# Editing a nanobody against a cupin domain

The starting design is a 116-residue nanobody that sits against the strands of its target, a Cupin 2 conserved barrel domain-containing protein from Caudoviricetes sp. Every structure and binding outcome here is computed, not measured.

The target sequence: MDIGNLGFKQEIVDDIIYREFEPTMDEDQLYWHKDAANRLIYVIEGEGWKLQMDNEIPFTLTENCEYFIQKETFHRLHLGKSKLILKIQEF

The starting nanobody: QVQLVESGGGLVQPRGSLRLSCAASGFTDSNYIMSWYRQAPGKEREMVSTISSDGIYINYSDSVKGRFTISRDNAKNTVYLHMNSLKPEDTAVYYCNAIYKRDNPWGQGTQVTVSS

A model of the two together, with the target as the first chain:
């Protein structure tokens, strides 16, 4: 499944969400939002991207590391230098 | 390169217990998310449980909550599924799957049969 109008590509395989962001995308598309489900994300590829949780400073997403985003918590990404590829499981 | 091998399946009576193991090899570190899935005859494969690389985040499907416990031993590169209070509807082939870098390896599966 590809959601091109949201500034990223997405595909779901075996309940794993694959998301791909381009460093050339419009940063205004990286808006604050919250999700109804908890998310466990794993960074496959990416340089310079940051995740910012509500009321916190941004922190760098590191390749081959995982990060947890609690449901109903506002968060956003900050644009990086390379393509960002994530694997996401929702709970 | 990376491989997952399940073991511990077998025939068990209702309300019995069983422990499955998923041994990981070829991984260069323990930074992988591990999940157990199962597939019963004629049904689609479904997620059973997931455990994060550090063991802090754990999730269970509603059908197994309170009966199954996932755990991991990173020193042995092994993830376990402790199944208690087994029911006939738990009969399935159980697979482990990892999220690791660009690989999403699957094991071959281990059969669990719950019958009187």
């Amino acid at each position: 499944m590809d959601i091109g109008n949201l500034g990223f590509k997405q595909e779901i395989v075996d309940d794993i969400i694959y998301r791909e962001f381009e460093p050339t995308m419009d940063e205004d598309q990286l808006y604050w939002h919250k999700d109804a489900a908890n998310r466990l994300i794993y960074v496959i590829e990416g340089e310079g991207w940051k995740l910012q949780m509500d009321n916190e400073i941004p922190f760098t997403l590191t390749e081959n590391c995982e990060y947890f985003i609690q449901k109903e918590t506002f968060h956003r990404l900050h644009l990086g230098k390379s393509k960002l590829i994530l694997k996401i499981q929702e709970f | 390169q990376v491989q997952l091998v399940e073991s511990g399946g077998g025939l068990v009576q209702p309300r019995g217990s069983l422990r499955l193991s998923c041994a990981a090899s070829g991984f260069t570190d323990s930074n992988y998310i591990m999940s157990w899935y199962r597939q019963a005859p004629g049904k689609e494969r479904e997620m059973v449980s997931t455990i994060s690389s550090d063991g802090i985040y754990i999730n269970y499907s509603d059908s197994v909550k309170g009966r199954f416990t996932i755990s991991r031993d990173n020193a042995k590169n092994t993830v376990y599924l402790h199944m208690n209070s087994l029911k006939p509807e738990d009969t399935a082939v159980y697979y482990c799957n990892a999220i690791y870098k660009r690989d999403n390896p699957w094991g071959q599966g281990t059969q669990v049969t719950v019958s009187s």

Numbering runs sequentially along each chain, with no antibody scheme. The binder's CDR1 lies over the target's Leu40 and Tyr42, CDR2 meets Glu66, Phe68 and Phe91, and CDR3 runs past Tyr42, Glu45 and Lys87. The framework reaches the target's Asp14 loop. Each mutant is built from and compared with the parent sequence, meaning the best design so far.

1. If we change arginine 102 to valine, does predicted binding go down? Yes, it drops sharply. The binder's Arg102, in CDR3, rests against the target's Ile44 and forms a salt bridge with Glu45. Valine is short and uncharged, and the mutant has no reliable placement, which suggests that the charge pair helps anchor this loop.

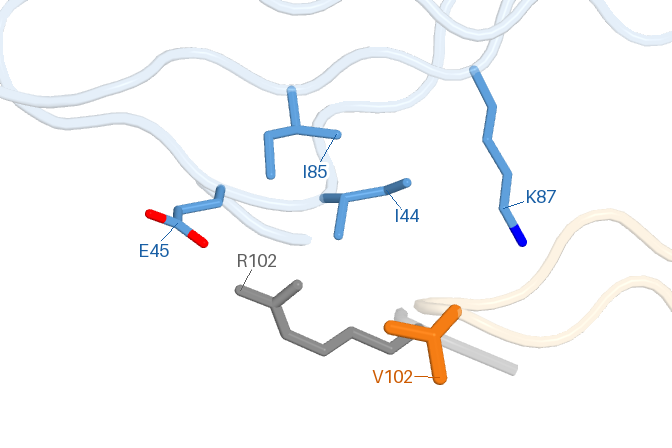
Arginine 102 to valine near the target's Ile44 and Glu45, with the old side chain gray, the new one orange and target residues blue. In every panel, a dashed line is a polar contact in that particular model; the text follows the consensus of the predictions, so the two can differ.

2. Does changing aspartate 54 to leucine hurt or help predicted binding? It hurts. Asp54, in CDR2, sits close to the target's Glu66, so the edit removes an apparent repulsion, yet the binding mode becomes uncertain. The contacts don't explain this, though aspartate may help shape the turn.

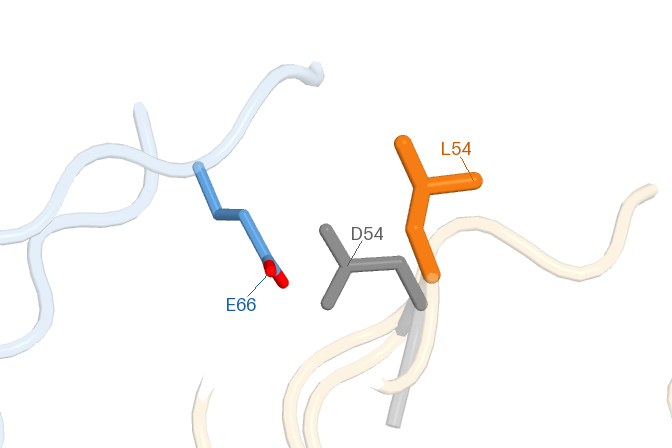
Aspartate 54 to leucine, beside the target's Glu66.

3. Is lysine 101 to phenylalanine a predicted upgrade over the parent sequence? No, it's a large downgrade. Lys101 lies against the target's Asn64, while its backbone hydrogen-bonds to Tyr42 and Lys87. The mutant finds no convincing position. A rigid ring may suit this polar spot poorly and pull those CDR3 backbone bonds out of line.

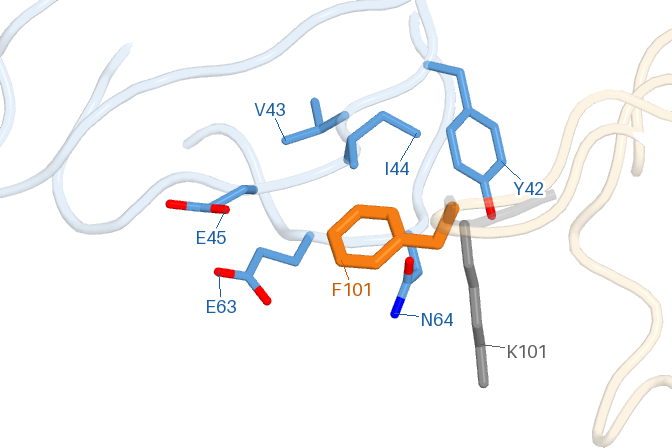
Lysine 101 to phenylalanine, overlaid on the parent's pose near the target's Tyr42 and Asn64.

4. Does modelled binding survive serine 52 to proline plus tyrosine 100 to phenylalanine? No, it weakens greatly. Ser52 only grazes the target's Leu40 and Glu66, and Tyr100 only brushes Tyr42 and Lys87, yet the pair leaves the complex ill-defined. Proline's constraint on the CDR2 backbone could be responsible, as could the hydroxyl lost from CDR3.

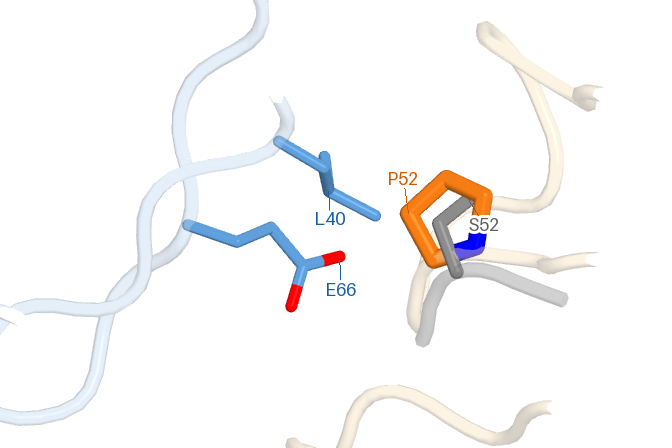
Serine 52 to proline, with the target's Leu40 and Glu66.

5. If threonine 50 becomes tyrosine, does predicted binding fall? Yes, steeply. Thr50, at the start of CDR2, leans on the target's Phe91, and with tyrosine there the binder has no dependable pose. One possible reason is that tyrosine pushes its polar hydroxyl into a largely greasy patch with no partner for it.

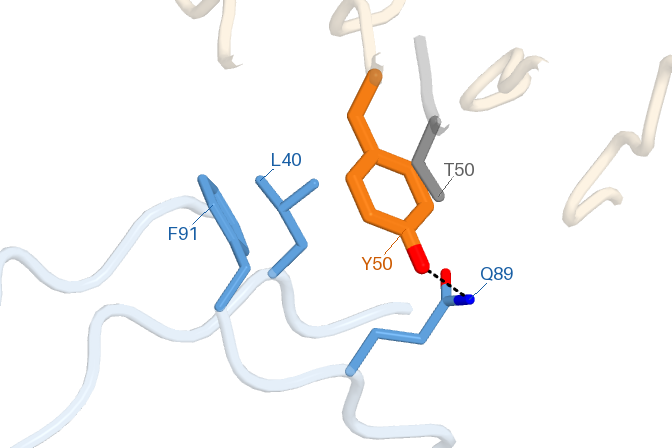
Threonine 50 to tyrosine, among the target's Leu40, Gln89 and Phe91.

6. Do tyrosine 100 to valine and lysine 101 to leucine together hurt or help? They hurt predicted binding badly, and no clear docking remains. Both edits put aliphatic side chains in the CDR3 stretch that bonds to the target's Tyr42 and Lys87. This is consistent with a preference for lysine at 101, although the edit at 100 could contribute too.

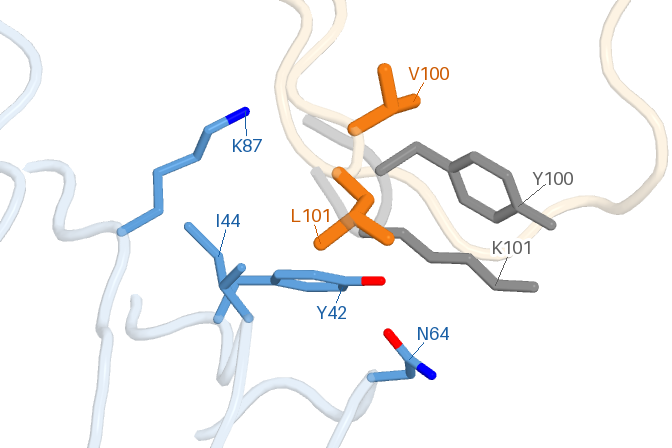
Tyrosine 100 to valine and lysine 101 to leucine, near the target's Tyr42, Asn64 and Lys87.

7. Is serine 53 to proline with tyrosine 57 to histidine an upgrade? No, it's a major predicted downgrade, with the binder's position left in doubt. Ser53 holds the target's Glu66 through both backbone and side chain, and proline can donate neither hydrogen bond. Histidine offers less hydrophobic surface than Tyr57 to the target's Phe68 and Phe91. Either loss could be enough.

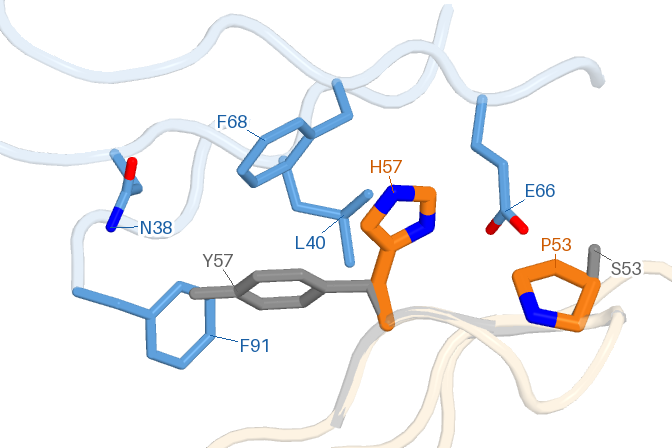
Serine 53 to proline and tyrosine 57 to histidine, overlaid on the parent's pose by the target's Glu66, Phe68 and Phe91.

8. Does predicted binding survive threonine 50 to leucine plus isoleucine 56 to arginine? Yes, and it improves. Leu50 keeps the contact with the target's Phe91 and extends to Gln89, though the binder's Ile33 slips off Tyr42. Neither residue at 56 touches the target consistently. Fuller nonpolar packing at 50 is a plausible explanation, but the pair doesn't isolate it. Both edits enter the parent sequence.

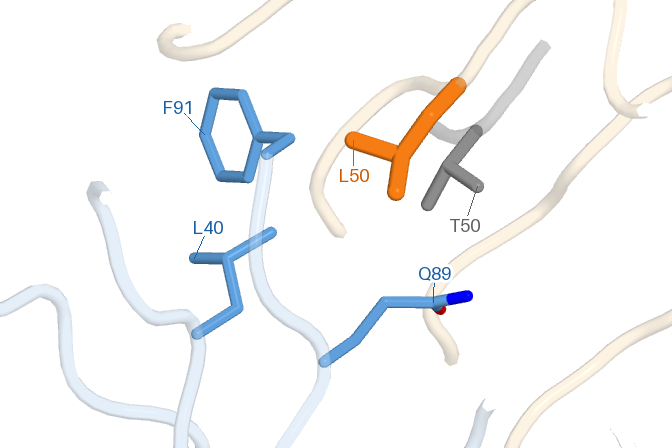
Threonine 50 to leucine, with the target's Leu40, Gln89 and Phe91.

9. If we change aspartate 29 to phenylalanine and serine 52 to threonine, does predicted binding go down? Yes, a long way, and the pose becomes unreliable. Asp29, in CDR1, has no lasting target contact, while Ser52 now sits against the target's Leu40. An added methyl group might disturb that fit, or the new ring might reshape CDR1.

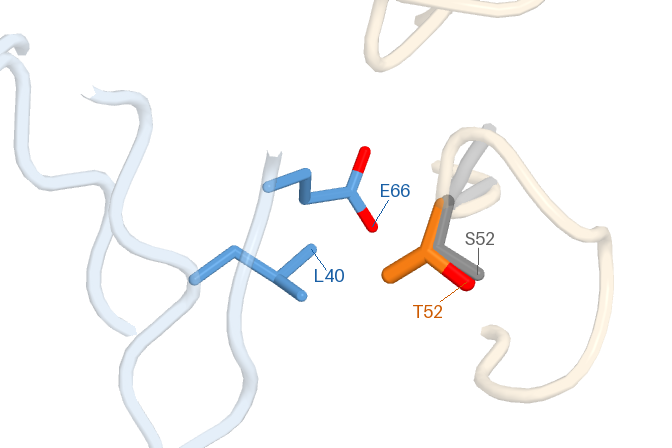
Serine 52 to threonine, overlaid on the parent's pose beside the target's Leu40 and Glu66.

10. Do tyrosine 57 to tryptophan and aspartate 103 to leucine hurt or help? They hurt predicted binding. Trp57 keeps the target's Phe68 and adds Leu40, while the binder's Ser52 loses Leu40 and Ile33 regains Tyr42. Leu103 preserves the backbone bond to the target's Lys87. The larger ring may displace Ser52, or the missing charge near Lys87 may matter.

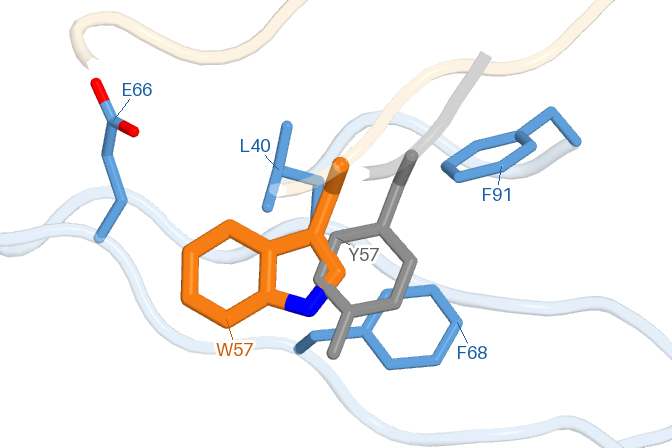
Tyrosine 57 to tryptophan, near the target's Leu40, Phe68 and Phe91.

11. Is serine 52 to tyrosine an upgrade over the parent sequence? No, it's a severe predicted downgrade. Little Ser52 fits against the target's Leu40, whereas the tyrosine mutant has no settled placement. Since this edit comes alone, it gives direct reason to suspect that room is limited here.

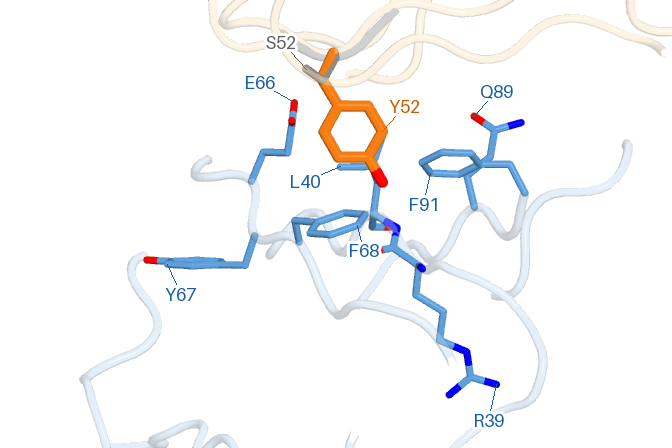
Serine 52 to tyrosine, overlaid on the parent's pose among the target's Leu40, Glu66 and Phe68.

12. Does modelled binding come through aspartate 29 to serine and leucine 50 to threonine intact? No, it weakens. Position 29 stays clear of the target. Thr50 gives up leucine's packing against the target's Gln89 and Phe91 and merely skims Leu40 and Gln89, although the binder's Ile33 recovers Tyr42. With Arg56 still present, this supports a role for Leu50, even if Ser29 clouds the comparison.

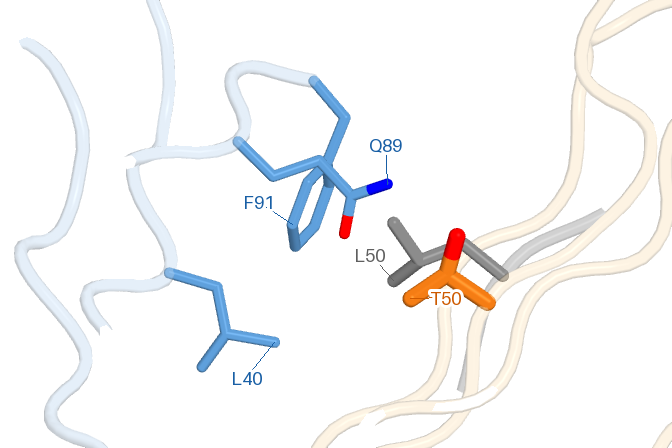
Leucine 50 to threonine, with the target's Leu40, Gln89 and Phe91.

13. If serine 52 becomes isoleucine and asparagine 59 becomes aspartate, does predicted binding go down? Yes, it drops. Ile52 touches the target's Glu66 as well as Leu40, and Asp59 stays against Phe91. The binder's Ile33, Met47 and Leu50 also gain contacts, and Asp54 moves away from Glu66, so the contacts alone don't account for the loss. A negative charge against the Phe91 ring, or extra bulk at 52, might.

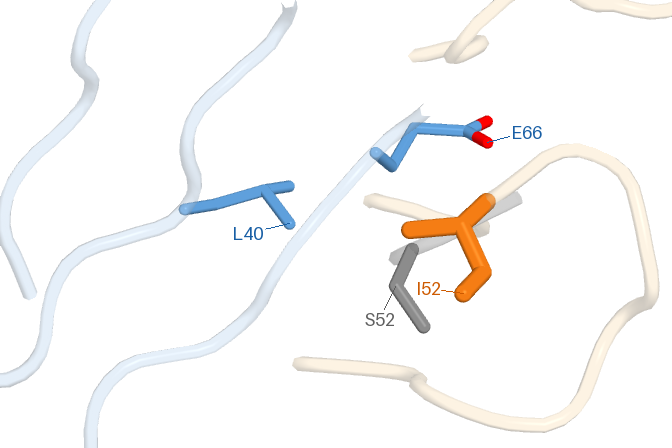
Serine 52 to isoleucine, beside the target's Leu40 and Glu66.

14. Do methionine 34 to alanine and asparagine 104 to tryptophan hurt or help? They help predicted binding. Asn104, in CDR3, hydrogen-bonds to the target's Tyr18 and Lys87, whereas Trp104 spreads over Val13, Asp14 and Ile16. The binder's Tyr37 closes on the target's Asp14 and Arg102 on Glu45, while residues 101 and 103 lose their backbone bonds to Lys87. Covering a nonpolar patch probably outweighs the lost bonds, though Ala34, which stays off the target, could help indirectly. Both edits are kept.

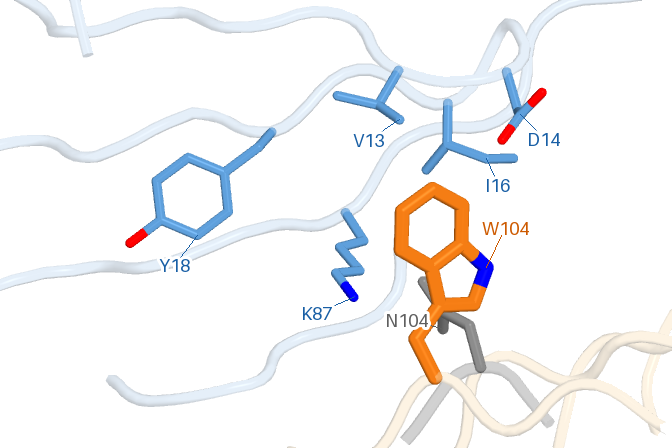
Asparagine 104 to tryptophan, with the target's Val13, Asp14, Ile16, Tyr18 and Lys87.

15. Is leucine 50 to phenylalanine an upgrade over the parent sequence? Yes, it's a predicted upgrade, and it carries forward. Phe50 holds the target's Gln89 and Phe91 and also reaches Leu40. The binder's Ser35 loses its hydrogen bond to Gln89 and Tyr57 leaves Leu40, but the ring seems to fill the space well enough to compensate. That casts suspicion on tyrosine's hydroxyl in mutant 5, although the parent differs there.

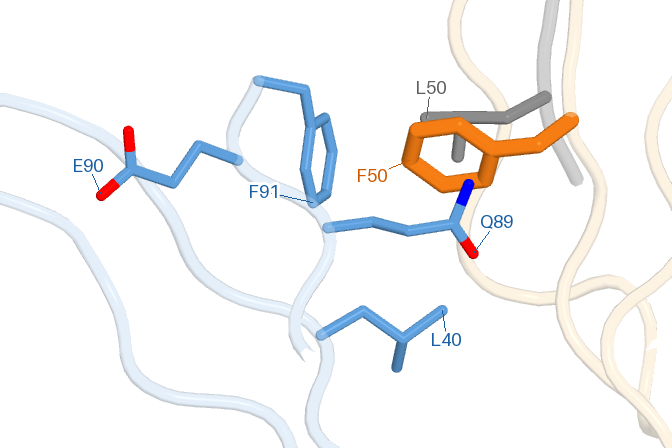
Leucine 50 to phenylalanine, among the target's Leu40, Gln89 and Phe91.

16. Does predicted binding survive tyrosine 32 to methionine plus tyrosine 100 to leucine? No, it weakens drastically, and no trustworthy pose emerges. Both tyrosines make only glancing contact with the target's Tyr42, and Tyr32 also with Glu66. Such light contacts explain little, so perhaps one or both rings brace the binder's own loops.

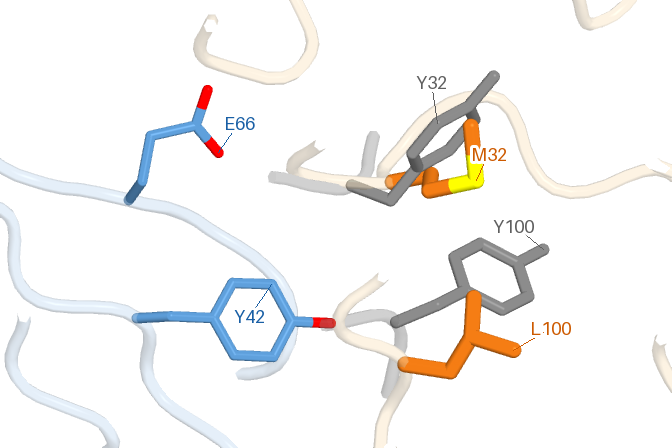
Tyrosine 32 to methionine and tyrosine 100 to leucine, near the target's Tyr42 and Glu66.

17. If we change isoleucine 33 to valine, does predicted binding go down? Yes, markedly. Ile33, in CDR1, spans the target's Leu40, Tyr42 and Glu66. Valine, one carbon shorter, no longer reaches Tyr42, and the binder's Trp104 shifts from the target's Asp14 to Tyr18. Isoleucine's full length appears to help seat the whole interface.

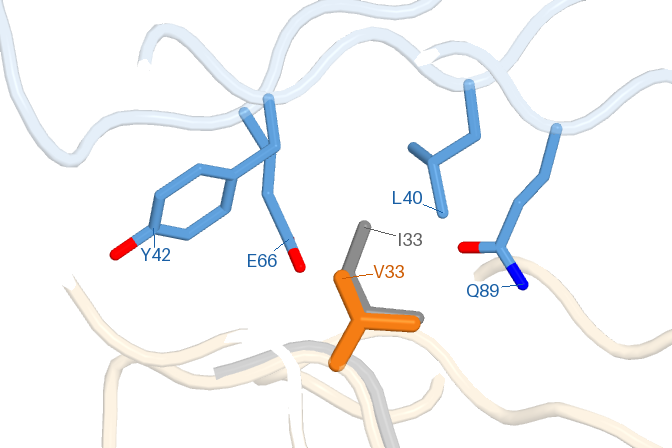
Isoleucine 33 to valine, with the target's Leu40, Tyr42 and Glu66.

18. Do isoleucine 33 to proline and tyrosine 100 to tryptophan hurt or help? They hurt predicted binding greatly, and the binder docks differently. Pro33 retains only the target's Glu66, while Trp100 takes over Leu40 and Tyr42 and also meets Lys87. The ring apparently cannot make up for Ile33, though either edit might drive the move.

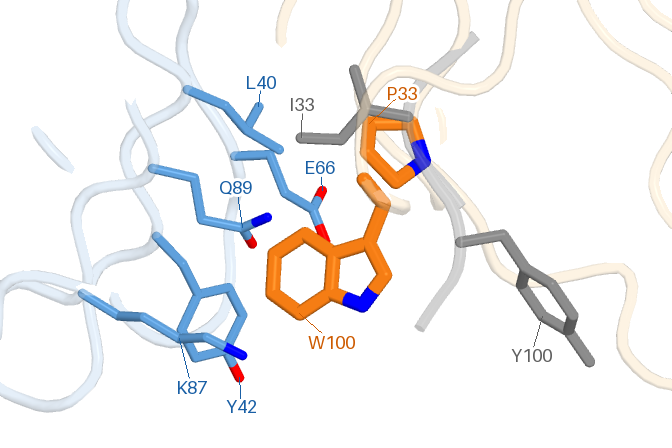
Isoleucine 33 to proline and tyrosine 100 to tryptophan, with the parent overlaid on the new pose near the target's Leu40, Tyr42, Glu66 and Lys87.

19. Is tyrosine 57 to lysine an upgrade? No, it's a steep predicted downgrade, leaving the docking unresolved. Tyr57 lays its ring against the target's Phe68 and Phe91. A flexible, charged lysine is probably a poor partner for those two aromatic side chains.

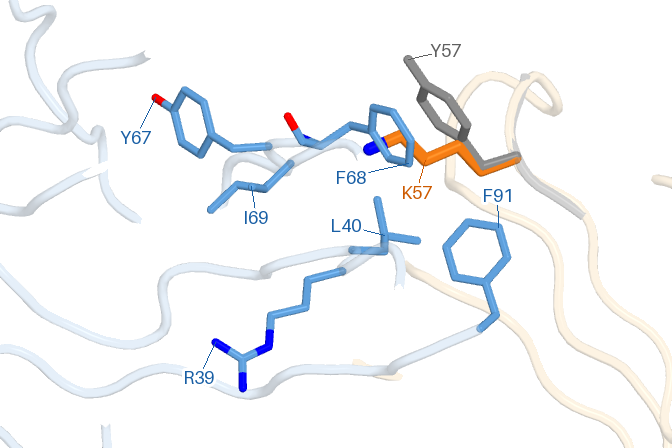
Tyrosine 57 to lysine, overlaid on the parent's pose near the target's Phe68 and Phe91.

The best design overall is mutant 15, predicted to bind far better than the start and with a confidently modelled interface. It carries methionine 34 to alanine, threonine 50 to phenylalanine, isoleucine 56 to arginine and asparagine 104 to tryptophan.

Its sequence: QVQLVESGGGLVQPRGSLRLSCAASGFTDSNYIASWYRQAPGKEREMVSFISSDGRYINYSDSVKGRFTISRDNAKNTVYLHMNSLKPEDTAVYYCNAIYKRDWPWGQGTQVTVSS

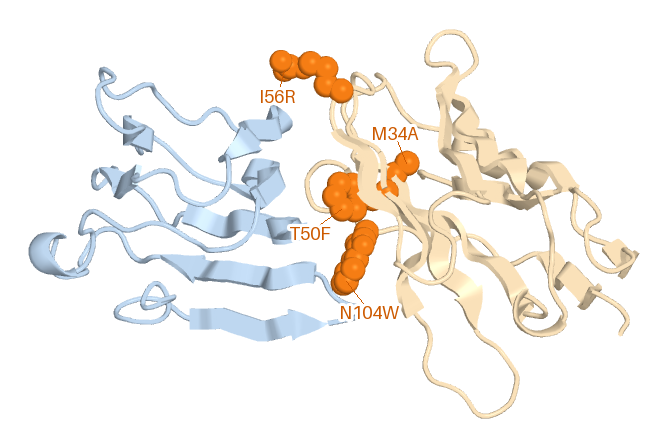
The final complex, with the target pale blue, the binder pale orange and side chains that differ from the start as orange spheres.

The predictions favor a binder that covers two largely nonpolar patches on this target. Around the target's Leu40, Tyr42, Phe68 and Phe91, they favor isoleucine at binder position 33, phenylalanine at 50 and tyrosine at 57, with a small serine at 52. Over the target's Val13 and Ile16, they favor tryptophan at 104, though it is only tested alongside Ala34.

Polar contacts frame those patches. The binder's Ser53 bonds to the target's Glu66, Lys101 follows Tyr42 and Asn64, Arg102 pairs with Glu45, and the framework's Tyr37 and Arg45 hold Asp14.

The predictions argue against hydrophobic replacements at binder positions 54, 101 and 102, bulk at 52, tyrosine at 50, a shorter side chain at 33 and lysine at 57. New prolines and replacements for Tyr100 also fare badly, although always in pairs. Extra contacts alone are no guarantee of better predicted binding, and even a lightly touching residue may be worth keeping.